Interviewer: The site on this archaeal SCP2 domain-containing protein is largely hydrophobic, with charged residues among the greasy ones. How does a small helical binder cover that surface without crowding it or stranding a charge?

The target sequence is: MDETQKETLFLTMKAVIDGIIAEKRENPKHTKRLDSFEGRFNIGLHVEEDEILWINLVAKDGEYTVSRDALGERDLELIADPEDLMFFCNGQYSVTHMMMKKNRFGNRKLQFKGRAYGKLLALPKILVLDKK

The starting minibinder, 64 residues long, is: NEEEEEEEELEELLRMPASARKNVQERLEKIEDDDGEESAFEAFLLVFAQLFSEFYVVYKLMKQ

Modelled complex:
């Protein structure tokens, strides 16, 4: 995958996250949570056999920044194959399957690191859109 | 035949974001009713899977 393709994939993920944060800020009930949440997250995507596209999310002082590359210091880290994530999203793979089985490259389908349990609980509340 | 299979795969790919979003929302509703710690990890993973639904379409089209 060339650099232009990787940049396009990164910008897609950044636009989705930025859009979610902007939409949630329109509702004042989220203001305290959005302003107080802090965390540093690495997301690694197996885009080729020997290539991971790294993306990070940093939340600090009410600012949410999505950038390329893995942070050296992070609270939580997730690595997975995009196809395996979609099978999980569609309900075809369980969490146990993702954690216990290997992808086509011999790595676990889901590699998860970090022990920041409070941030694990809080991040979904930041990123899940309100129901209509 | 192989052409029909490829067309069906493309059509399924284009439907995946809406299908994935529906599945994720249904799973997250069940998790909201469950205070278990295991449910917290599933909710975390589902959030990223939801984000990936739009990313995945772009990714697969690039891999063609």
């Amino acid at each position: 995958m060339d650099e232009t393709q990787k940049e396009t994939l990164f910008l897609t993920m950044k636009a989705v996250i930025d859009g979610i944060i902007a939409e949630k800020r329109e509702n004042p009930k989220h203001t305290k949570r959005l302003d107080s949440f802090e965390g540093r997250f690495n997301i690694g995507l197996h885009v080729e056999e020997d290539e991971i596209l790294w993306i990070n999310l940093v939340a600090k002082d009410g600012e949410y920044t999505v950038s390329r590359d893995a942070l050296g210091e992070r609270d939580l880290e997730l690595i997975a194959d995009p196809e395996d994530l979609m099978f999980f999203c569609n309900g075809q793979y369980s969490v146990t399957h993702m954690m216990m089985k290997k992808n086509r490259f011999g790595n676990r389908k889901l590699q998860f690191k970090g022990r920041a349990y409070g941030k694990l609980l809080a991040l979904p509340k930041i990123l899940v859109l309100d129901k209509k | 035949n192989e052409e029909e299979e490829e067309e069906e795969e493309l059509e399924e790919l284009l439907r995946m974001p809406a299908s994935a979003r529906k599945n994720v929302q249904e799973r997250l509703e069940k998790i909201e009713d469950d205070d278990g710690e295991e449910s917290a990890f599933e909710a975390f993973l589902l959030v990223f899977a939801q984000l990936f639904s739009e990313f995945y379409v772009v990714y697969k089209l690039m891999k063609q």

Designer: Its second helix makes most of the contacts, with help from the first. Every structure and effect on binding here is a model's estimate, presumably reasonable but never measured. Each candidate is built on the best design so far, the template, and compared with it.

Interviewer: What happens with the binder changes V24E, F48H and K60L?

Designer: Val24 touches target Cys89, Phe48 meets target Ile43 and Leu123, and Lys60 pairs with target Glu83. Predicted affinity decreases sharply, and no reliable pose emerges. Polar groups in greasy places and a lost salt bridge may all contribute.

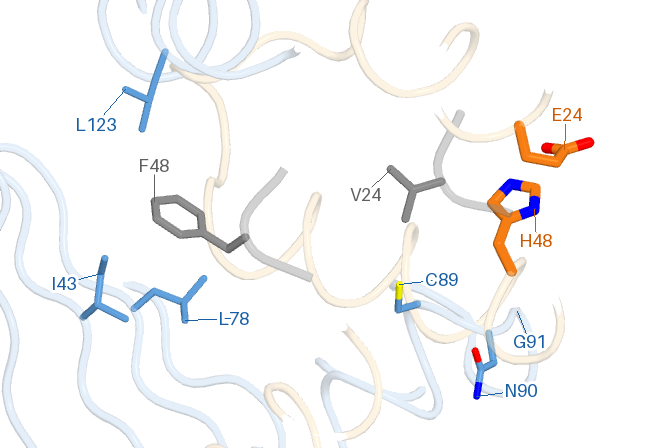
F48H and V24E, overlaid on the earlier pose near target Ile43, Cys89 and Leu123, with old side chains gray, new ones orange and target residues blue. In every panel, a dashed line is a polar contact in that particular model; only those that persist from model to model count as bonds in the text.

Interviewer: And A49L, F55M and Y56F?

Designer: Ala49 faces target Phe88 and Cys89, Phe55 target Leu9, Leu45 and Pro82, and Tyr56 target Pro82, Glu83 and Met86. Predicted affinity decreases. The binder's placement is uncertain, so crowding at 49 is only a guess.

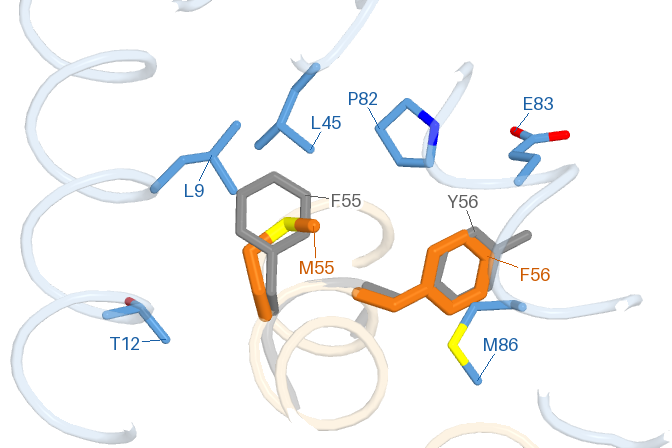
F55M and Y56F near target Leu9, Leu45, Pro82 and Met86.

Interviewer: What about L45F with Y59F?

Designer: Binder Leu45 rests on target Phe88 and Leu110, and Tyr59 on target Met1, Leu9, Val47 and Pro82. Predicted affinity holds about steady, and the template stays. Phe59 keeps those partners. Phe45 reaches further, but takes target Val95 and Met99 from binder Phe41, perhaps merely redistributing the packing.

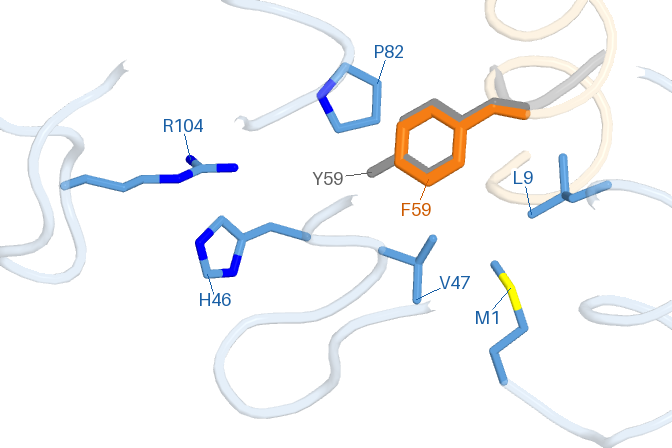
Y59F beside target Met1, Leu9, Val47 and Pro82.

Interviewer: How do Y56V, V58Y and M62Q fare?

Designer: Tyr56 covers the patch around target Pro82, Val58 touches target Leu9, and Met62 lies along target Gln5, Thr8 and Leu9. There is a decrease in predicted affinity, without a dependable pose. The helix's end may no longer match that surface.

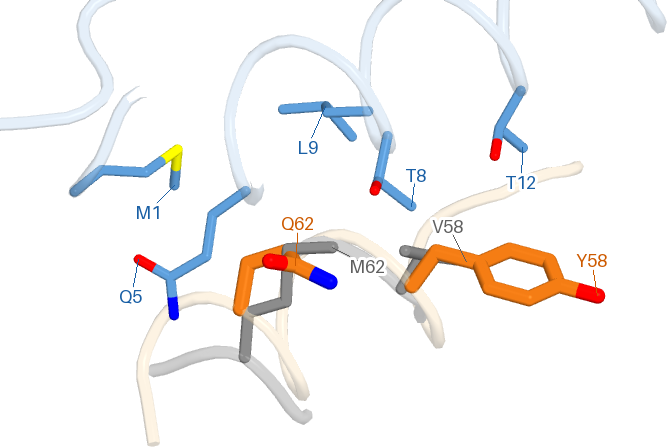
M62Q and V58Y near target Gln5, Thr8 and Leu9.

Interviewer: And A20P, F41W and E42K?

Designer: Ala20 grazes target Met86, Cys89 and Asn90. Binder Phe41 sits among target Val95, Met99, Leu110, Phe112 and Leu120, and Glu42 shares Val95. Predicted affinity decreases, and the pose is unresolved. Proline could disturb the first helix, or tryptophan could be too bulky.

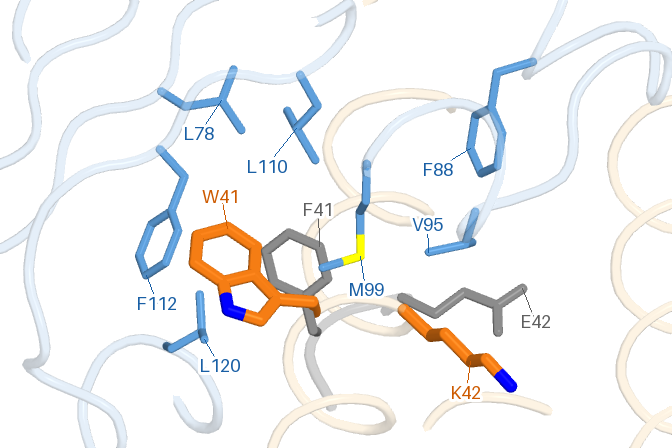
F41W and E42K among target Val95, Met99, Leu110 and Phe112.

Interviewer: What of A20Y, E37W and F55A?

Designer: Ala20 makes only that glancing contact, Glu37 leans on target Tyr117, and Phe55 reaches target Leu9, Leu45 and Pro82. Predicted affinity is essentially unchanged, so nothing carries forward. Tyr20 settles onto target Met86, Cys89 and Asn90, Trp37 adds target Leu120, and Ala55 meets target Thr12 and Met13. Either the ring at 55 is dispensable or the additions compensate.

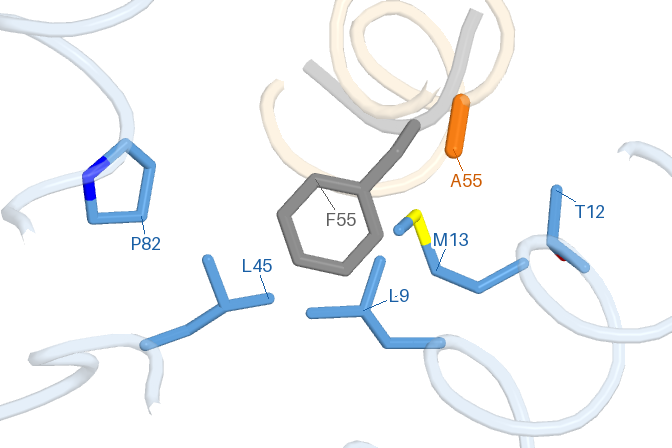
F55A beside target Leu9, Thr12, Met13 and Leu45.

Interviewer: Suppose the changes are F55V and Y59E.

Designer: Both old rings touch target Leu9 and Pro82. Predicted affinity increases greatly, and this becomes the template. Val55 keeps the phenylalanine's partners and adds target Met13, while Glu59 forms a salt bridge with target Arg104 despite nearby target Asp81. A compact side chain may fit better, and the charge pair may help, but their shares are unknown.

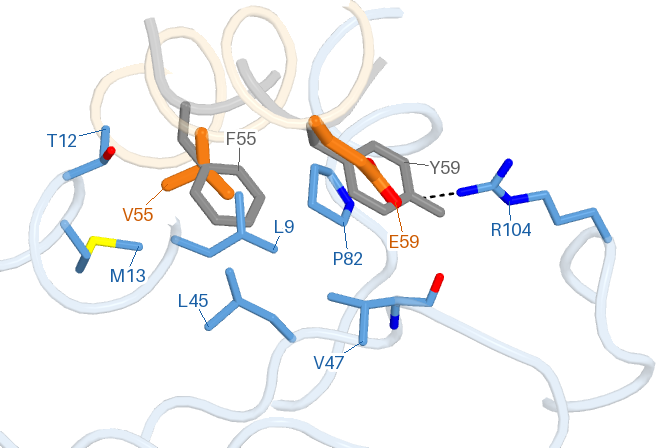
F55V and Y59E with target Leu9, Met13, Pro82 and Arg104.

Interviewer: What do E37L, E42L and Y56N do?

Designer: The glutamates touch target Tyr117 and Val95 respectively, and Tyr56 spans target Pro82, Glu83 and Met86. Predicted affinity decreases steeply. Leu37 keeps its partner, Leu42 shifts to target Phe88, and Asn56 retains only Pro82. Lost aromatic coverage is a plausible cause.

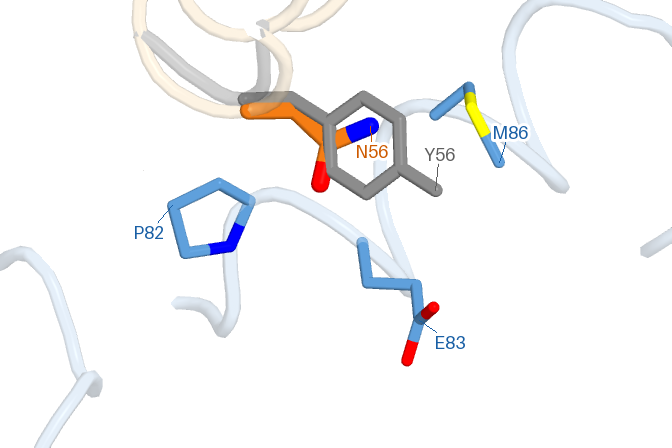
Y56N beside target Pro82, Glu83 and Met86.

Interviewer: And Q25F with F52V?

Designer: Gln25 hydrogen-bonds to the target backbone at Leu129 and Asp130. Phe52 nestles among target residues including Met13, Ile43, Leu45 and Leu85. A large decrease in predicted affinity follows, with no trustworthy pose. Phenylalanine cannot make glutamine's side-chain hydrogen bonds, which may matter, though either change could be responsible.

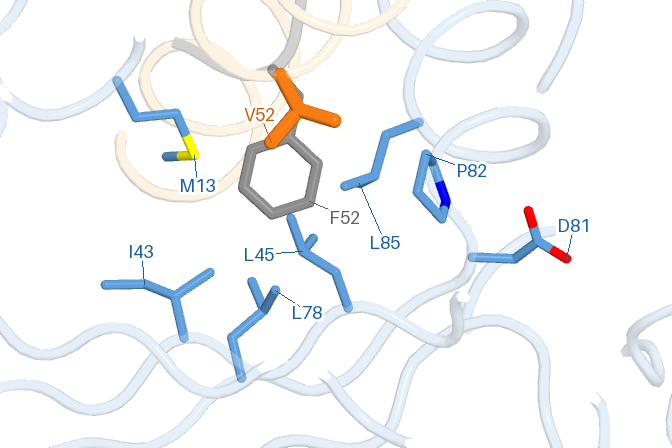
F52V among target Met13, Ile43, Leu45 and Leu85.

Interviewer: How about F41P, F52L and V58R?

Designer: Binder Phe41 contacts target Val95, Leu110 and Phe112, Phe52 occupies that same pocket, and Val58 meets target Leu9 and Thr12. Predicted affinity decreases heavily, and the binder has no clear placement. Proline is a suspect, since it removes a ring and tends to break helices.

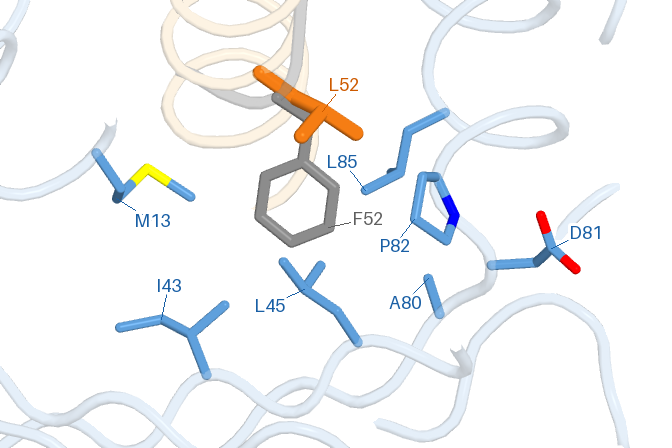
F52L among target Met13, Ile43, Pro82 and Leu85.

Interviewer: What comes of E37D, L45I and E54D?

Designer: Glu37 touches target Tyr117, binder Leu45 target Phe88, Val95 and Leu110, and Glu54 target Val16. Predicted affinity decreases markedly. Ile45 and Asp54 keep their partners, but Asp37 scarcely reaches Tyr117, which binder Ala40 also loses. These modest shifts hardly explain the result; aspartate's poor helix propensity might.

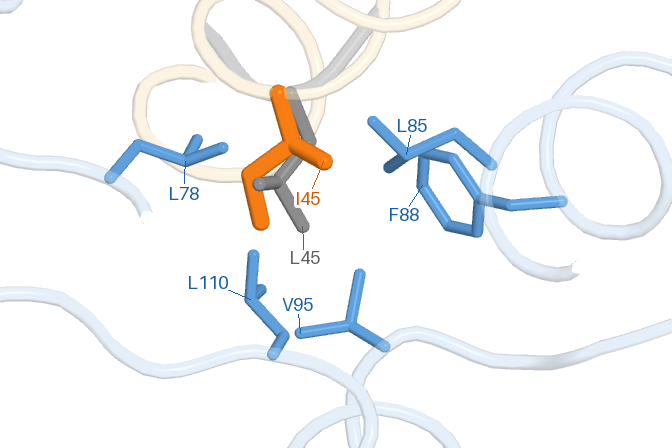
L45I beside target Phe88, Val95 and Leu110.

Interviewer: And V47T, Q50L and F52A?

Designer: Binder Val47 lies against target Leu123, Pro124 and Leu127, Gln50 hydrogen-bonds to that Leu127's backbone, and Phe52 fills its pocket by target Met13 and Leu85. Predicted affinity increases, and all three enter the template. Thr47 and Leu50 both reach target Val128, Ala52 touches only Leu85, and binder Arg21 pairs with target Glu23. Removing the ring may let the helix settle differently.

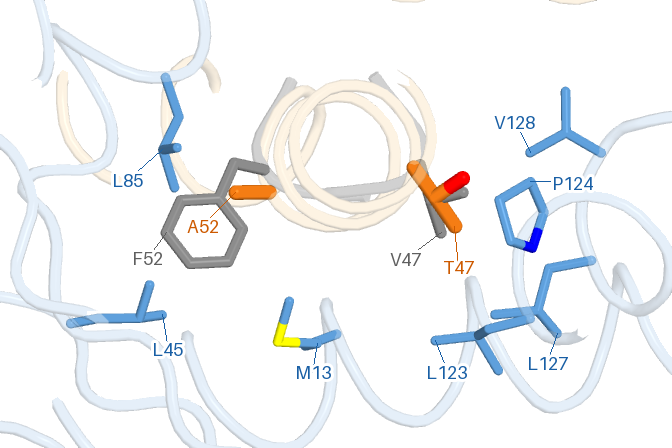
F52A and V47T with target Leu85, Pro124, Leu127 and Val128.

Interviewer: What if we take T47V, V55F and E59Y?

Designer: Thr47 touches target Pro124, Leu127 and Val128, Val55 target Leu9, Thr12 and Met13, and Glu59 pairs with target Arg104. Predicted affinity decreases greatly. The valine at 47 loses Val128, Phe55 points toward target Leu45, Val47 and Leu53, and Tyr59 hydrogen-bonds to Arg104. The added bulk may displace the helix.

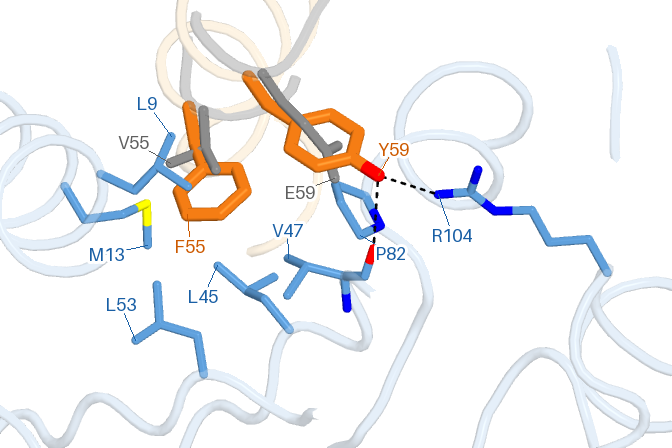
V55F and E59Y near target Leu9, Leu45, Val47 and Arg104.

Interviewer: And D35N, E37D and K63S?

Designer: Asp35, in the binder's loop, contacts target Tyr117 and Leu121. Glu37 shares Tyr117, and Lys63 sits near the like charge of target Arg104. Predicted affinity stays about level, leaving the template in place. None of the replacements holds a lasting contact, suggesting that these positions contribute little here.

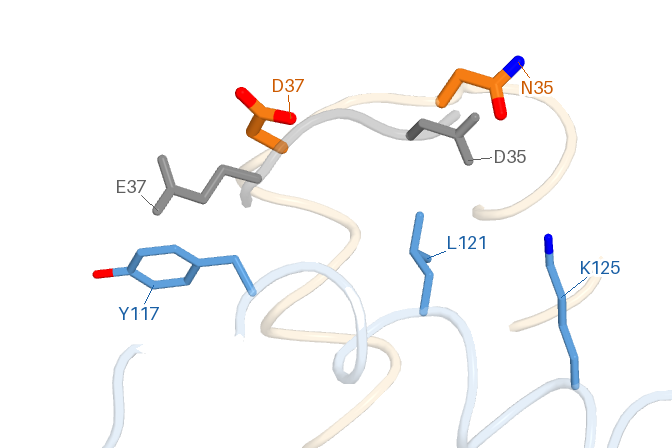
D35N and E37D near target Tyr117, Leu121 and Lys125.

Interviewer: How does the candidate with T47V, E54A and V55F do?

Designer: Thr47 reaches target Val128, Glu54 rests on target Val16, and Val55 on target Leu9, Thr12 and Met13. The decrease in predicted affinity is large. Position 47 again loses Val128, Ala54 only brushes the target, and Phe55 extends to target Leu45 and Val47. T47V and V55F recur together, implicating the pair without separating them.

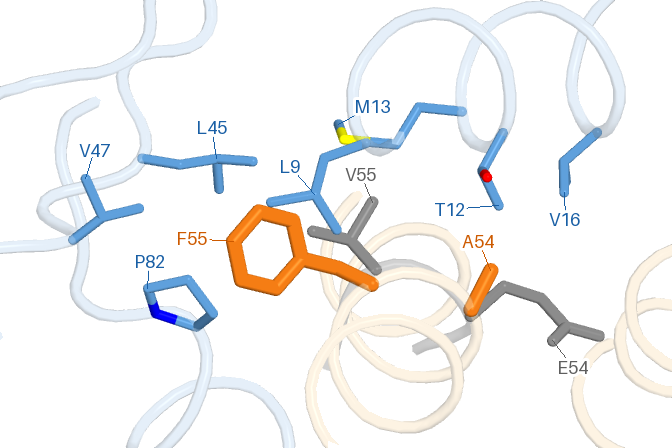
V55F and E54A with target Leu9, Met13, Val16 and Leu45.

Interviewer: What about T47I and V55I?

Designer: Thr47 sits by target Pro124 and Val128, and Val55 by target Leu9 and Met13. Predicted affinity decreases sharply, leaving no credible pose. Both replacements are only a little larger, so at least one site may be tight.

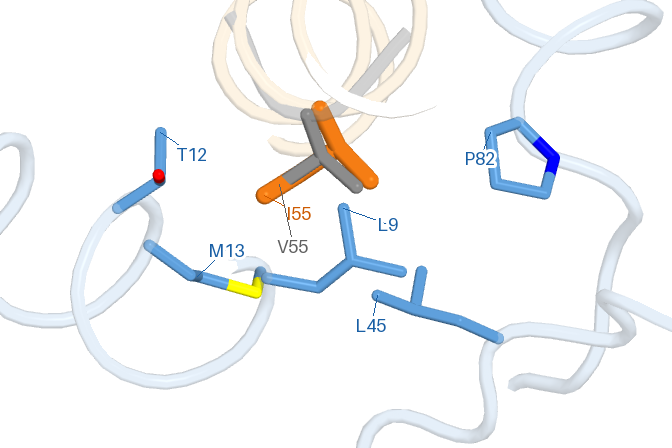
V55I beside target Leu9, Thr12 and Met13.

Interviewer: And L28V, A49F and M62L?

Designer: Leu28 touches target Pro124, Val128 and Leu129, Ala49 target Leu85 and Cys89, and Met62 target Gln5, Thr8 and Leu9. Predicted affinity decreases substantially, with the pose undetermined. Both candidates that enlarge Ala49 lose ground, hinting at limited room, although both carry other changes.

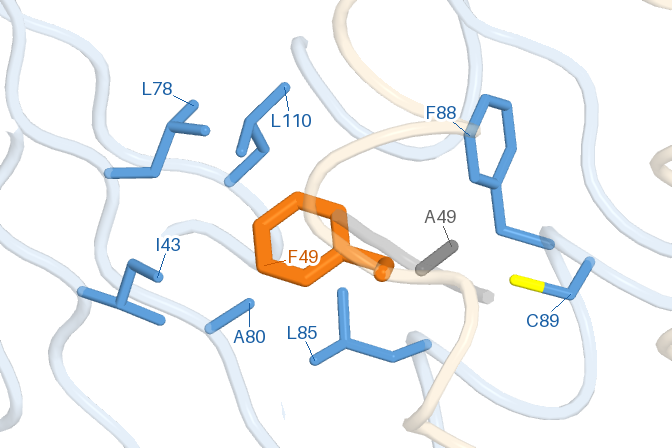
A49F among target Leu85, Phe88 and Cys89.

Interviewer: What follows from R21E, L45I and E59Y?

Designer: Arg21 and Glu59 form salt bridges with target Glu23 and Arg104, while binder Leu45 touches target Phe88, Met98 and Leu110. Predicted affinity increases, making this the template. Glu21 hardly meets the target, and Ile45 trades Met98 for target Phe112. Tyr59 lies on target Met1 and Leu9 and hydrogen-bonds to Arg104 and the backbone of target Val47. That blend of packing and polar bonding may work best beside the compact Val55, though no change is isolated.

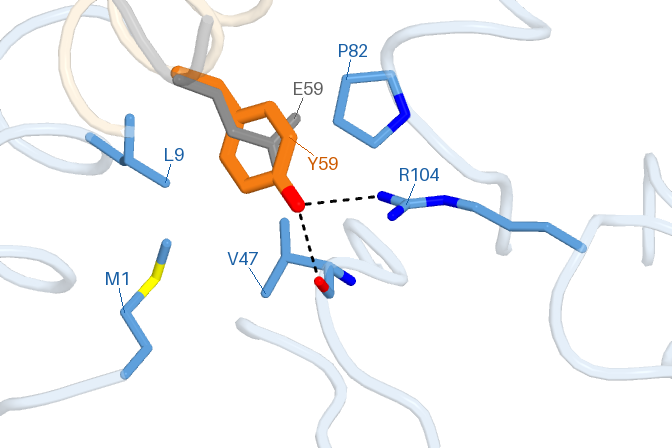
E59Y with target Met1, Leu9, Val47 and Arg104.

Interviewer: And P17K, V24A and D33K?

Designer: Pro17 touches target Met86, Val24 touches target Cys89, and Asp33 has no consistent partner. Predicted affinity decreases. Lys17 and Ala24 only skim those residues, and Lys33 finds no stable contact, so looser packing by the first helix is a likely reason.

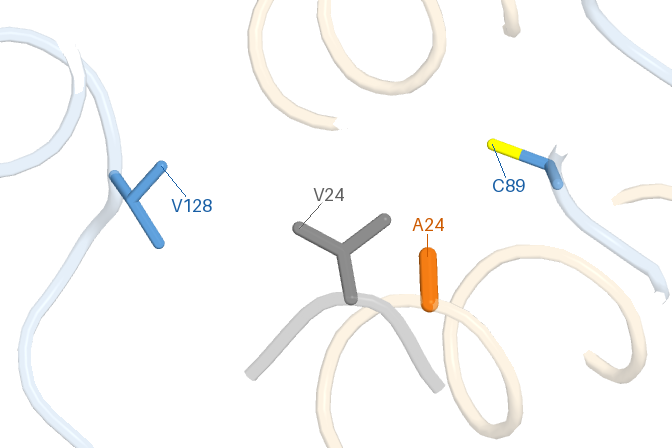
V24A near target Cys89 and Val128.

Interviewer: Which design comes out best?

Designer: The one carrying R21E, L45I, V47T, Q50L, F52A and F55V, with Tyr59 restored. Its predicted affinity is far above the start's, and its interface is confidently modelled.

Its sequence is: NEEEEEEEELEELLRMPASAEKNVQERLEKIEDDDGEESAFEAFILTFALLASEVYVVYKLMKQ

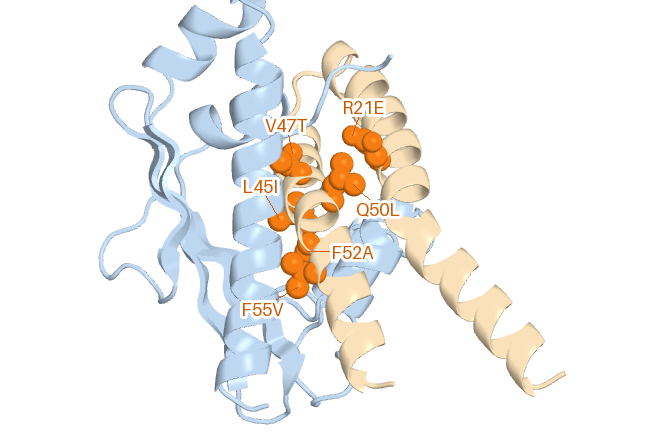
The final complex, with the target pale blue, the binder pale orange and side chains that differ from the start as orange spheres.

Interviewer: So what does this target want from a binder?

Designer: The predictions favor a hydrophobic helix face with bulk in selected places. Binder Phe41, Phe44, Ile45 and Phe48 cover the region around target Leu78, Phe88, Phe112 and Leu123. Compact residues are favored at binder Thr47, Ala49, Ala52 and Val55, with Leu50 on target Val128. Binder Tyr56 covers target Pro82 and Met86, while Tyr59 offers both a ring and a polar partner for target Arg104. The first helix adds packing through Pro17, Val24 and Leu28, and hydrogen bonds through Gln25.

Since the changes come in groups, lessons about single positions remain inferences. The predictions argue against enlarging binder 49 or 55, replacing Thr47 alongside 55, shrinking Tyr56, putting proline at 20 or 41, and placing polar groups at 24 and 48.